Interviewer: The target is a MOSC domain-containing protein from Actinomycetota: MARHASITVGNYAYTAQDARGTLEELNDIWGHYTHASTIPEGWLAGARGYLAEMSSLAGITLPPLENVDSAFAAVHTSVMEKYDDLTEPQIESLLAAMWRFFPTMRSLELEHTGAVAHLHASKGLPKKSIDTAVIGWNGVQGDVQSWRVGHGRPWQALCIWSTDAIDTLRAEGHPISPGFAGENITVSGIPSGAFRPGAHFRIGTVRGFLTSYAIPCKQNNEWFTNKDFKRMSHERGDECRLYAMVTTCGTIGIGDTFELFTDR

The starting nanobody, numbered sequentially along its chain, is: QVQLQESGGGLVQAGGSLRLSCAASGYTGSIDFMAWYRQAPGKEREFVAAIFLDGSTRYADSVKGRFTISRDNAKNTVYLQMNSLKPEDTAVYYCAARLKPGGYYRLYWGQGTQVTVSS

Modelled complex:
């Protein structure tokens, strides 16, 4: 760990630990995208180009590309197996390639319009209600994640949930309310099933995209009947929270329009 | 378009009864559940009762034993029989239905009906 204190790629300043963690999570992020639904053809073609670029930059043999999921796993495994042997310029180049691929929007269309119903930031759960949130590259100013995710990592900068999901869970008997599960933004007016990895969003000048389903944690036991906190798993229905990456910073407030963009 | 229309609200003395109805129109598919929520002035909307497709029911603790939810599946209509009403039951009552007209399940909401319980 005698590596640099930070690595700057685009708008992000990575600590050595964050650079490693960001690259380590790539196959998981891809897995969430492919779980979410049909991946657009242009995205699959882009993925093959990205994998070729990653292999060249890391000095590894490019695997067969017929099965993109298998190739993604193989490239990711090889990069992480050799990570401690990579030079700082190689790590910077890998992060730059990631930044060129993952946040790039395909032909996206506005599918749903809703509103910011609740905002939350604080250490621990339930998160504290706030009226406005300053959104930076690392998420909401003043926010602290109580478990391993979210500290400066781009993939999990924001946690987003819907009032649709919360009201559904309440009808099922769960004593859950906005902010209890640790989401930063609770959105109204959009079906919970519309929130999927790969979708982009806009709130005024703030922009980002959904990266992964948030995995339920037992710290949420108190909000679920029979401690069934896994009821909010994406494997159990559409009532899951999603993590998001920020692509344009700014300030948002309760009542702001939330626009969700998806590929058709 | 899907619409939910509540009826049956009004003014009633404590200890009295009211029956609310809510009809879902503009939808022909299965309804996962229908439910009642309520909102008193200055308070957050709260869950009251739900009835699920399989006929099972759930109630908030504050209304259990006094309120009964029922459903007419043929008419996509839900009812809330409210007995032994208390001033604390004063609120706007909202009907909700979990429907799937566009391929996603989503809650649809009525505009609400006022229930006022005088002491």
């Amino acid at each position: 760990m005698a590596r640099h204190a930070s690595i700057t790629v685009g708008n992000y300043a990575y600590t050595a630990q964050d650079a490693r963690g960001t690259l380590e999570e790539l196959n998981d992020i891809w897995g969430h995208y492919t779980h979410a639904s049909t991946i657009p053809e242009g995205w699959l073609a882009g993925a093959r180009g990205y994998l070729a670029e990653m292999s060249s930059l890391a000095g590894i043999t490019l695997p067969p590309l017929e099965n993109v999921d298998s190739a993604f796993a193989a490239v990711h495994t090889s990069v992480m197996e050799k990570y401690d042997d990579l030079t700082e310029p190689q790590i910077e180049s890998l992060l730059a390639a990631m930044w060129r691929f993952f946040p790039t929007m395909r032909s996206l269309e506005l599918e749903h319009t809703g509103a910011v119903a609740h905002l939350h930031a604080s250490k621990g759960l339930p998160k504290k209600s706030i009226d406005t949130a300053v959104i930076g590259w690392n998420g909401v100013q003043g926010d602290v994640q109580s478990w391993r995710v979210g500290h400066g990592r781009p993939w999990q900068a924001l946690c987003i949930w819907s009032t649709d999901a919360i009201d559904t869970l309440r009808a099922e008997g769960h004593p859950i309310s906005p902010g209890f599960a640790g989401e930063n933004i609770t959105v109204s007016g959009i079906p919970s099933g519309a929130f999927r990895p790969g979708a982009h969003f806009r709130i005024g000048t703030v922009r980002g995209f959904l990266t992964s389903y948030a995995i339920p944690c037992k710290q949420n036991n108190e909000w679920f009947t029979n401690k069934d906190f896994k009821r909010m798993s994406h494997e159990r229905g559409d009532e899951c929270r999603l993590y998001a990456m920020v692509t344009t910073c700014g300030t948002i407030g309760i009542g702001d329009t939330f626009e969700l963009f998806t590929d058709r | 378009q899907v619409q939910l229309q509540e009826s049956g609200g009004g003014l009633v003395q404590a200890g009295g009864s009211l029956r609310l109805s809510c009809a879902a129109s503009g939808y022909t598919g299965s309804i996962d559940f229908m439910a009642w929520y309520r909102q008193a002035p200055g308070k957050e909307r709260e869950f009251v009762a739900a009835i699920f497709l399989d006929g099972s029911t759930r109630y908030a603790d504050s209304v259990k034993g006094r309120f009964t939810i029922s459903r007419d599946n043929a008419k996509n209509t839900v009812y809330l029989q409210m007995n032994s009403l208390k001033p604390e039951d004063t609120a706007v009552y909202y009907c909700a239905a979990r429907l799937k007209p566009g391929g996603y399940y989503r809650l649809y909401w009525g505009q609400g009906t006022q229930v006022t319980v005088s002491s």

Every structure and effect on binding here comes from computation, not experiment.

What does A50W do in the binder?

Designer: Predicted affinity decreases sharply. A50, in CDR2, only grazes target A171, and with tryptophan there the binder has no reliable placement. The space is probably too tight for so large a ring. The starting design remains the template, the best so far, on which each variant is built.

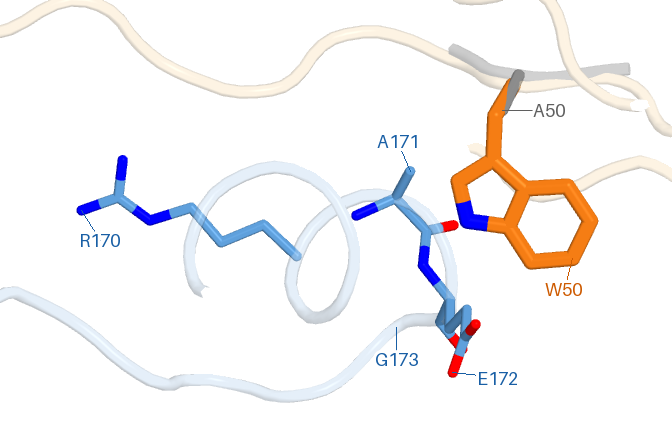
A50W is overlaid on the template's pose near target R170, A171, E172 and G173, with the old side chain gray, the new one orange and the target blue. These views use one predicted model apiece and draw its polar contacts as dashes; the text counts only contacts that most of the models share.

Interviewer: What about D32L+R58N+R98K?

Designer: It ranks higher and becomes the template. In CDR3, R98 lies against target T168 and pairs with E239; lysine keeps that salt bridge, adds one to D164 and hydrogen-bonds to T168. In CDR2, N58 gives up arginine's packing but hydrogen-bonds to the target backbone at A171 as well as E172. Binder F52 also gains contact with A171, while position 32 has no lasting contact either way. The added polar bonds may explain the gain, though no swap is isolated.

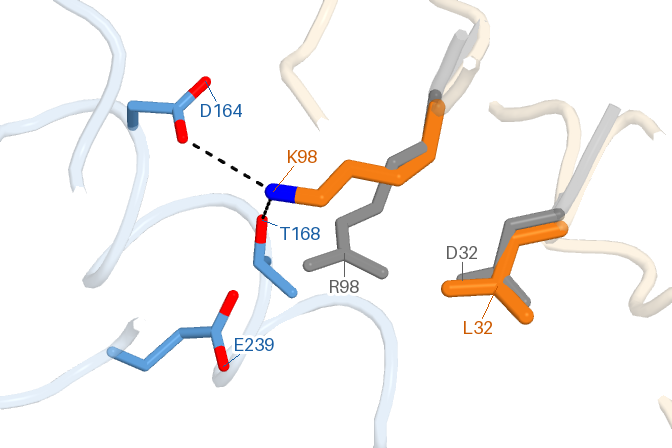
R98K and D32L are shown with target D164, T168 and E239.

Interviewer: And K100Y?

Designer: The calculation strongly disfavors it, so K100 stays. This CDR3 lysine has no stable target contact, yet the variant yields no dependable complex. The contacts don't explain why.

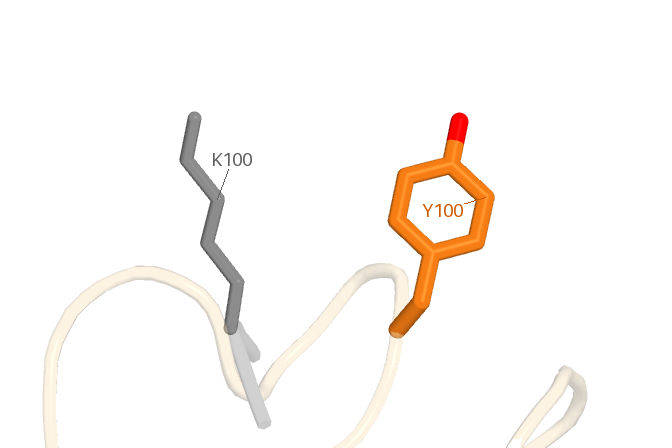
K100Y is overlaid on the template's pose, with no target residue near enough to draw.

Interviewer: How does L32D+K98R+K100Y fare?

Designer: It ranks far lower, and the template stands. Two starting residues return alongside the tyrosine, and no clear binding mode emerges. Disturbing K98's bonds to target D164, T168 and E239 could contribute, but K100Y alone already causes a large drop on this template.

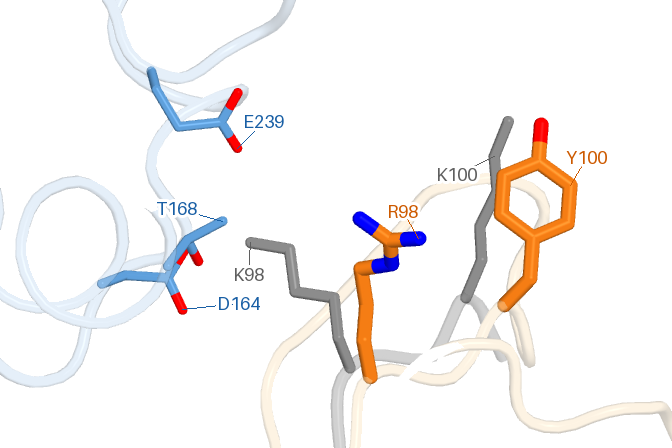
K98R and K100Y are overlaid on the template's pose with target D164, T168 and E239.

Interviewer: What happens with P101R?

Designer: Predicted affinity increases, and R101 joins the template. Neither residue at this CDR3 position touches the target consistently, so the contacts offer no explanation. Removing proline might free the loop, or positive charge might suit the acidic site, but both are conjecture.

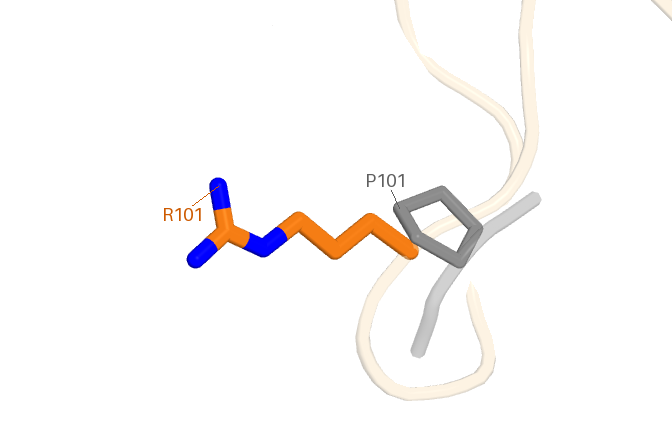
P101R is shown, with no target residue near enough to draw.

Interviewer: And F33N+Y104L+L107Y?

Designer: That variant is predicted to bind far worse and is dropped. In the template, F33 in CDR1 rests on target T168 and A171. In CDR3, Y104 hydrogen-bonds to target E111 and covers H112, P191, G193 and A194, while L107 lies against target D167 and bonds through its backbone to D164. With all three changed, the binder's position becomes uncertain. A small polar asparagine probably cannot replace F33's packing, but the blame can't be assigned to one swap.

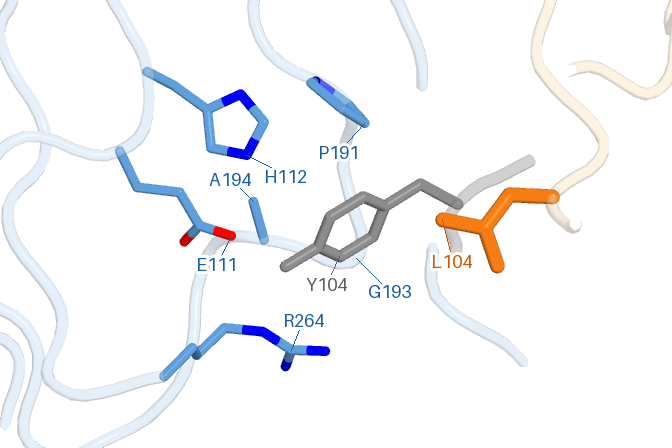
Y104L is overlaid on the template's pose near target E111, H112, P191, G193 and A194.

Interviewer: What does F52G+N58V+R106E give?

Designer: A large decrease in predicted affinity, so the template is unchanged. No trustworthy arrangement is found. Glycine removes the ring that meets target A171 and E172, and valine lacks the amide with which N58 can bond to their backbone. Binder R106, which contacts target P191 and bonds to the backbone of G189, has its charge reversed. Any of these could matter.

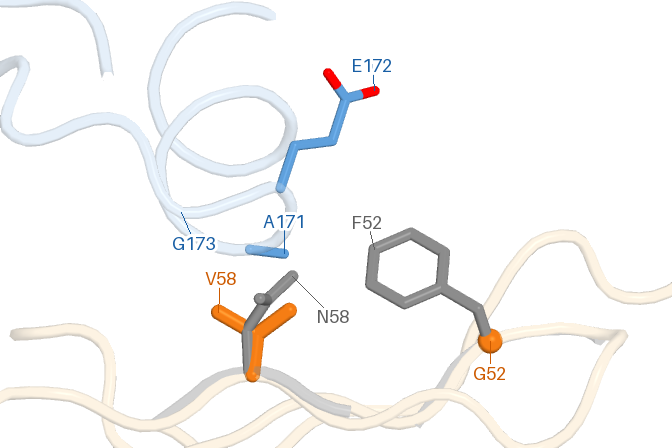
N58V and F52G are overlaid on the template's pose beside target A171, E172 and G173.

Interviewer: How about F52S+N58M+K98N?

Designer: It is expected to reduce affinity greatly and is set aside. Again the complex is unresolved. Both CDR2 swaps alter residues facing target A171 and E172, and neutral N98 cannot form salt bridges with target D164 and E239. This variant and the previous one both lose N58, which suggests its hydrogen bonds matter, although both change F52 too.

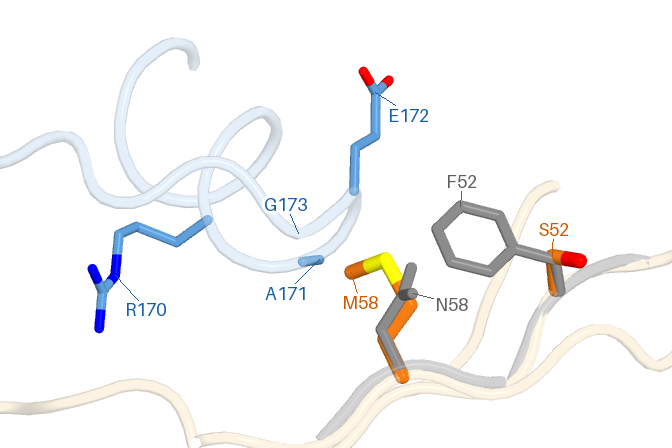
N58M and F52S are overlaid on the template's pose beside target R170, A171, E172 and G173.

Interviewer: What does K100Y do on the current template?

Designer: The ranking hardly moves, so K100 is kept. Neither lysine nor tyrosine holds a target contact, though binder K98 gains packing against target T168. Only P101R separates this template from the one where the swap is strongly disfavored, so its effect seems to depend on its neighbor, perhaps through loop shape or charge.

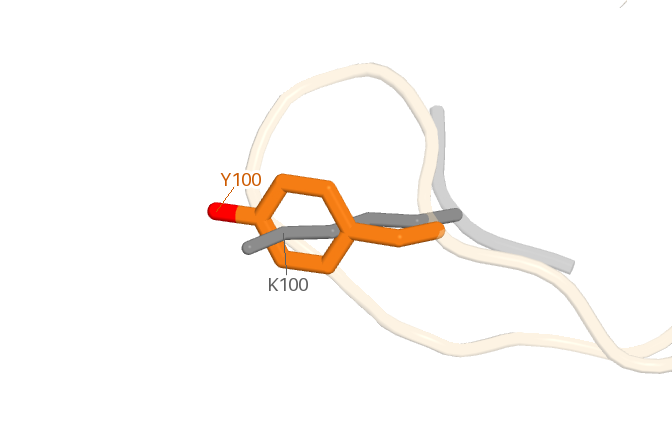
K100Y is shown, with no target residue within drawing range.

Interviewer: And A50L+F52R+L107H?

Designer: It ranks much lower and isn't carried forward. Binder A50 and F52 both sit against target A171, and L107 against D167, whereas the variant has no credible docked position. Leucine may crowd position 50, as tryptophan seems to, but putting polar side chains at the other two packing positions could also hurt.

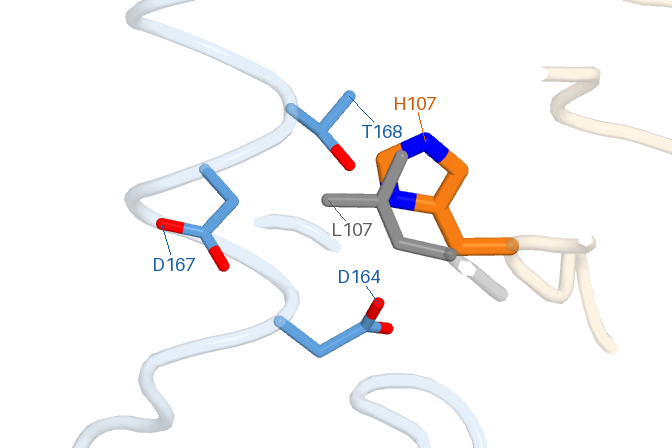
L107H is shown with target D164, D167 and T168.

Interviewer: What about F33L alone?

Designer: It is predicted to bind worse, so F33 stays. Leucine still reaches target A171 but loses T168. Binder K98 picks up packing on T168, while framework R45 loses its salt bridge to target D167. The broader aromatic ring appears better able to span neighboring turns of this target helix.

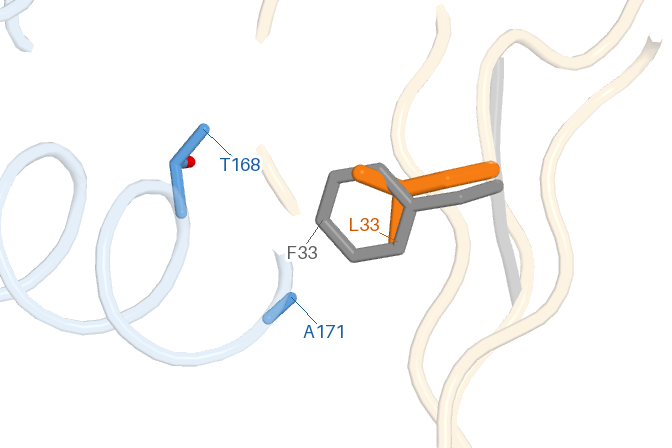
F33L is shown with target T168 and A171.

Interviewer: How does F52V+Y104E+Y105G compare?

Designer: The calculation favors it, and it becomes the template. E104 forms a salt bridge with target R196, keeps packing against P191 and G193, and makes backbone-to-backbone hydrogen bonds with S192 and G193, though it sits near the like-charged E111. Where Y105 only skims target D164 and P191, G105 bonds through its backbone to D238. Glycine's flexibility may help CDR3 settle against these target loops.

There are trade-offs. V52 retains only a faint touch on target A171. Binder K98 loses its bonds to target D164 and T168, packs against T168 instead, and nears the positive R231. Binder N58 gains contact with target G173. The credit belongs to the three swaps together.

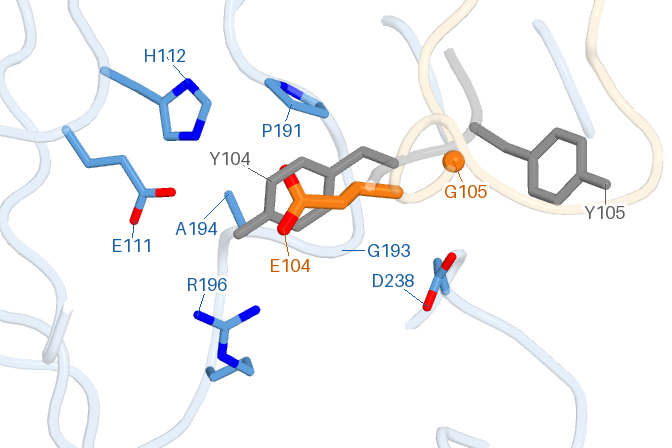
Y104E and Y105G are shown with target E111, P191, G193, R196 and D238.

Interviewer: And F33L+E104Y+R106W?

Designer: Predicted affinity falls steeply, and the template holds. The binder shifts along the target helix: L33 meets E172 rather than T168 and A171, framework Y37 moves its hydrogen bond from the backbone of target D167 to that of R170, and framework F47 trades target R170 for E172. Y104 regains target H112 and A194 but forfeits the R196 salt bridge and the backbone bonds, while W106 still contacts target P191. F33L, disfavored alone, plausibly contributes.

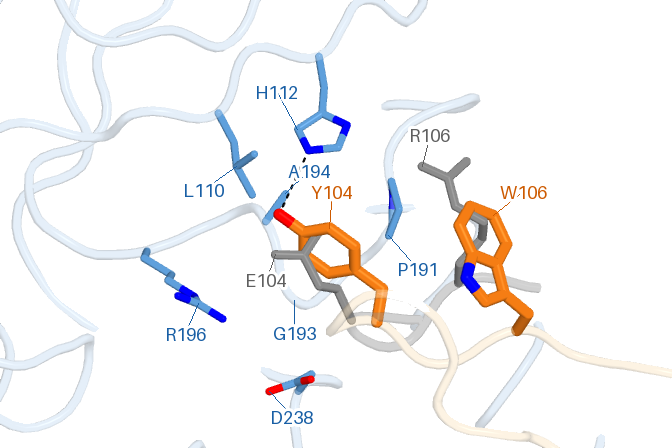
E104Y and R106W are shown with target H112, P191, G193, A194 and R196.

Interviewer: What does E104L do?

Designer: Predicted affinity is essentially unchanged, and E104 is retained. Leucine keeps the packing against target P191 and G193 and the backbone bonds to S192 and G193. It loses both the attraction to target R196 and the likely repulsion from E111. Those may cancel, or the backbone fit may matter more than charge.

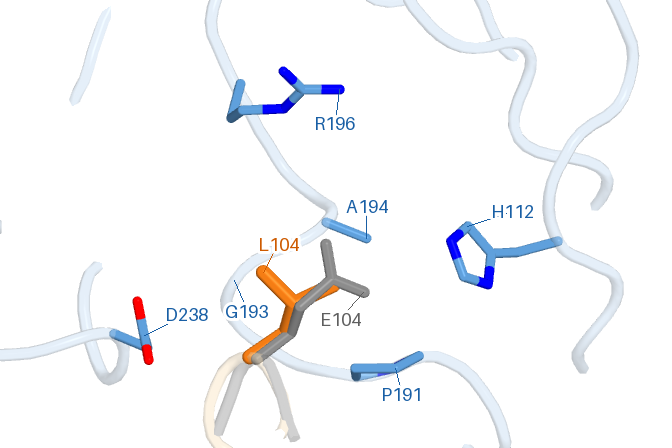
E104L is shown with target H112, P191, G193, A194 and R196.

Interviewer: Which design ranks highest overall?

Designer: The one carrying D32L+F52V+R58N+R98K+P101R+Y104E+Y105G. It is predicted to bind far better than the start, with a confidently modelled interface: QVQLQESGGGLVQAGGSLRLSCAASGYTGSILFMAWYRQAPGKEREFVAAIVLDGSTNYADSVKGRFTISRDNAKNTVYLQMNSLKPEDTAVYYCAAKLKRGGEGRLYWGQGTQVTVSS

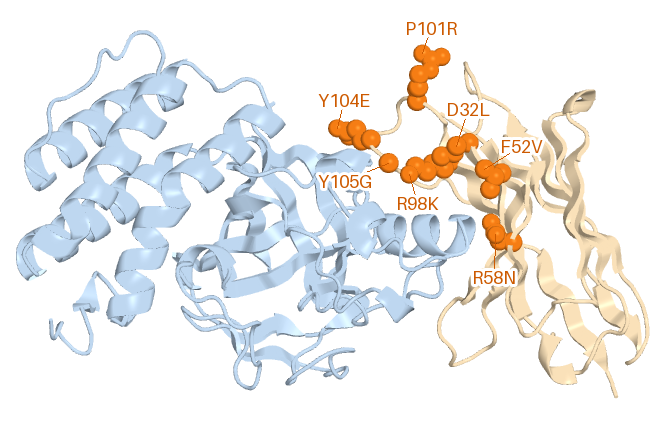
The final complex has the target in pale blue and the binder in pale orange, with side chains that differ from the start as orange spheres.

Interviewer: So what does this target want from a binder?

Designer: The predictions favor a binder that covers the target helix from D164 to E172 and lays CDR3 against the loop around P191. On the helix, they prefer phenylalanine to leucine at binder position 33, and a small residue at 50. N58, bonding to the target backbone, K98, pairing with target E239, and L107, against target D164 and D167, also seem suitable, though they change only in combinations. Framework Y37 and R45 hold target D167, and F47 covers R170 and A171.

On the loops, glutamate and leucine serve about equally at binder position 104, both with backbone bonds to target S192 and G193. Beside it, G105 reaches target D238 and R106 rests on P191. Arginine is favored over proline at 101 despite lacking steady contact, and position 52 need not be aromatic.

The predictions argue against bulk at 50, losing the ring at 33, tyrosine at 100 beside P101, and combinations that strip the polar contacts of 58 and 98.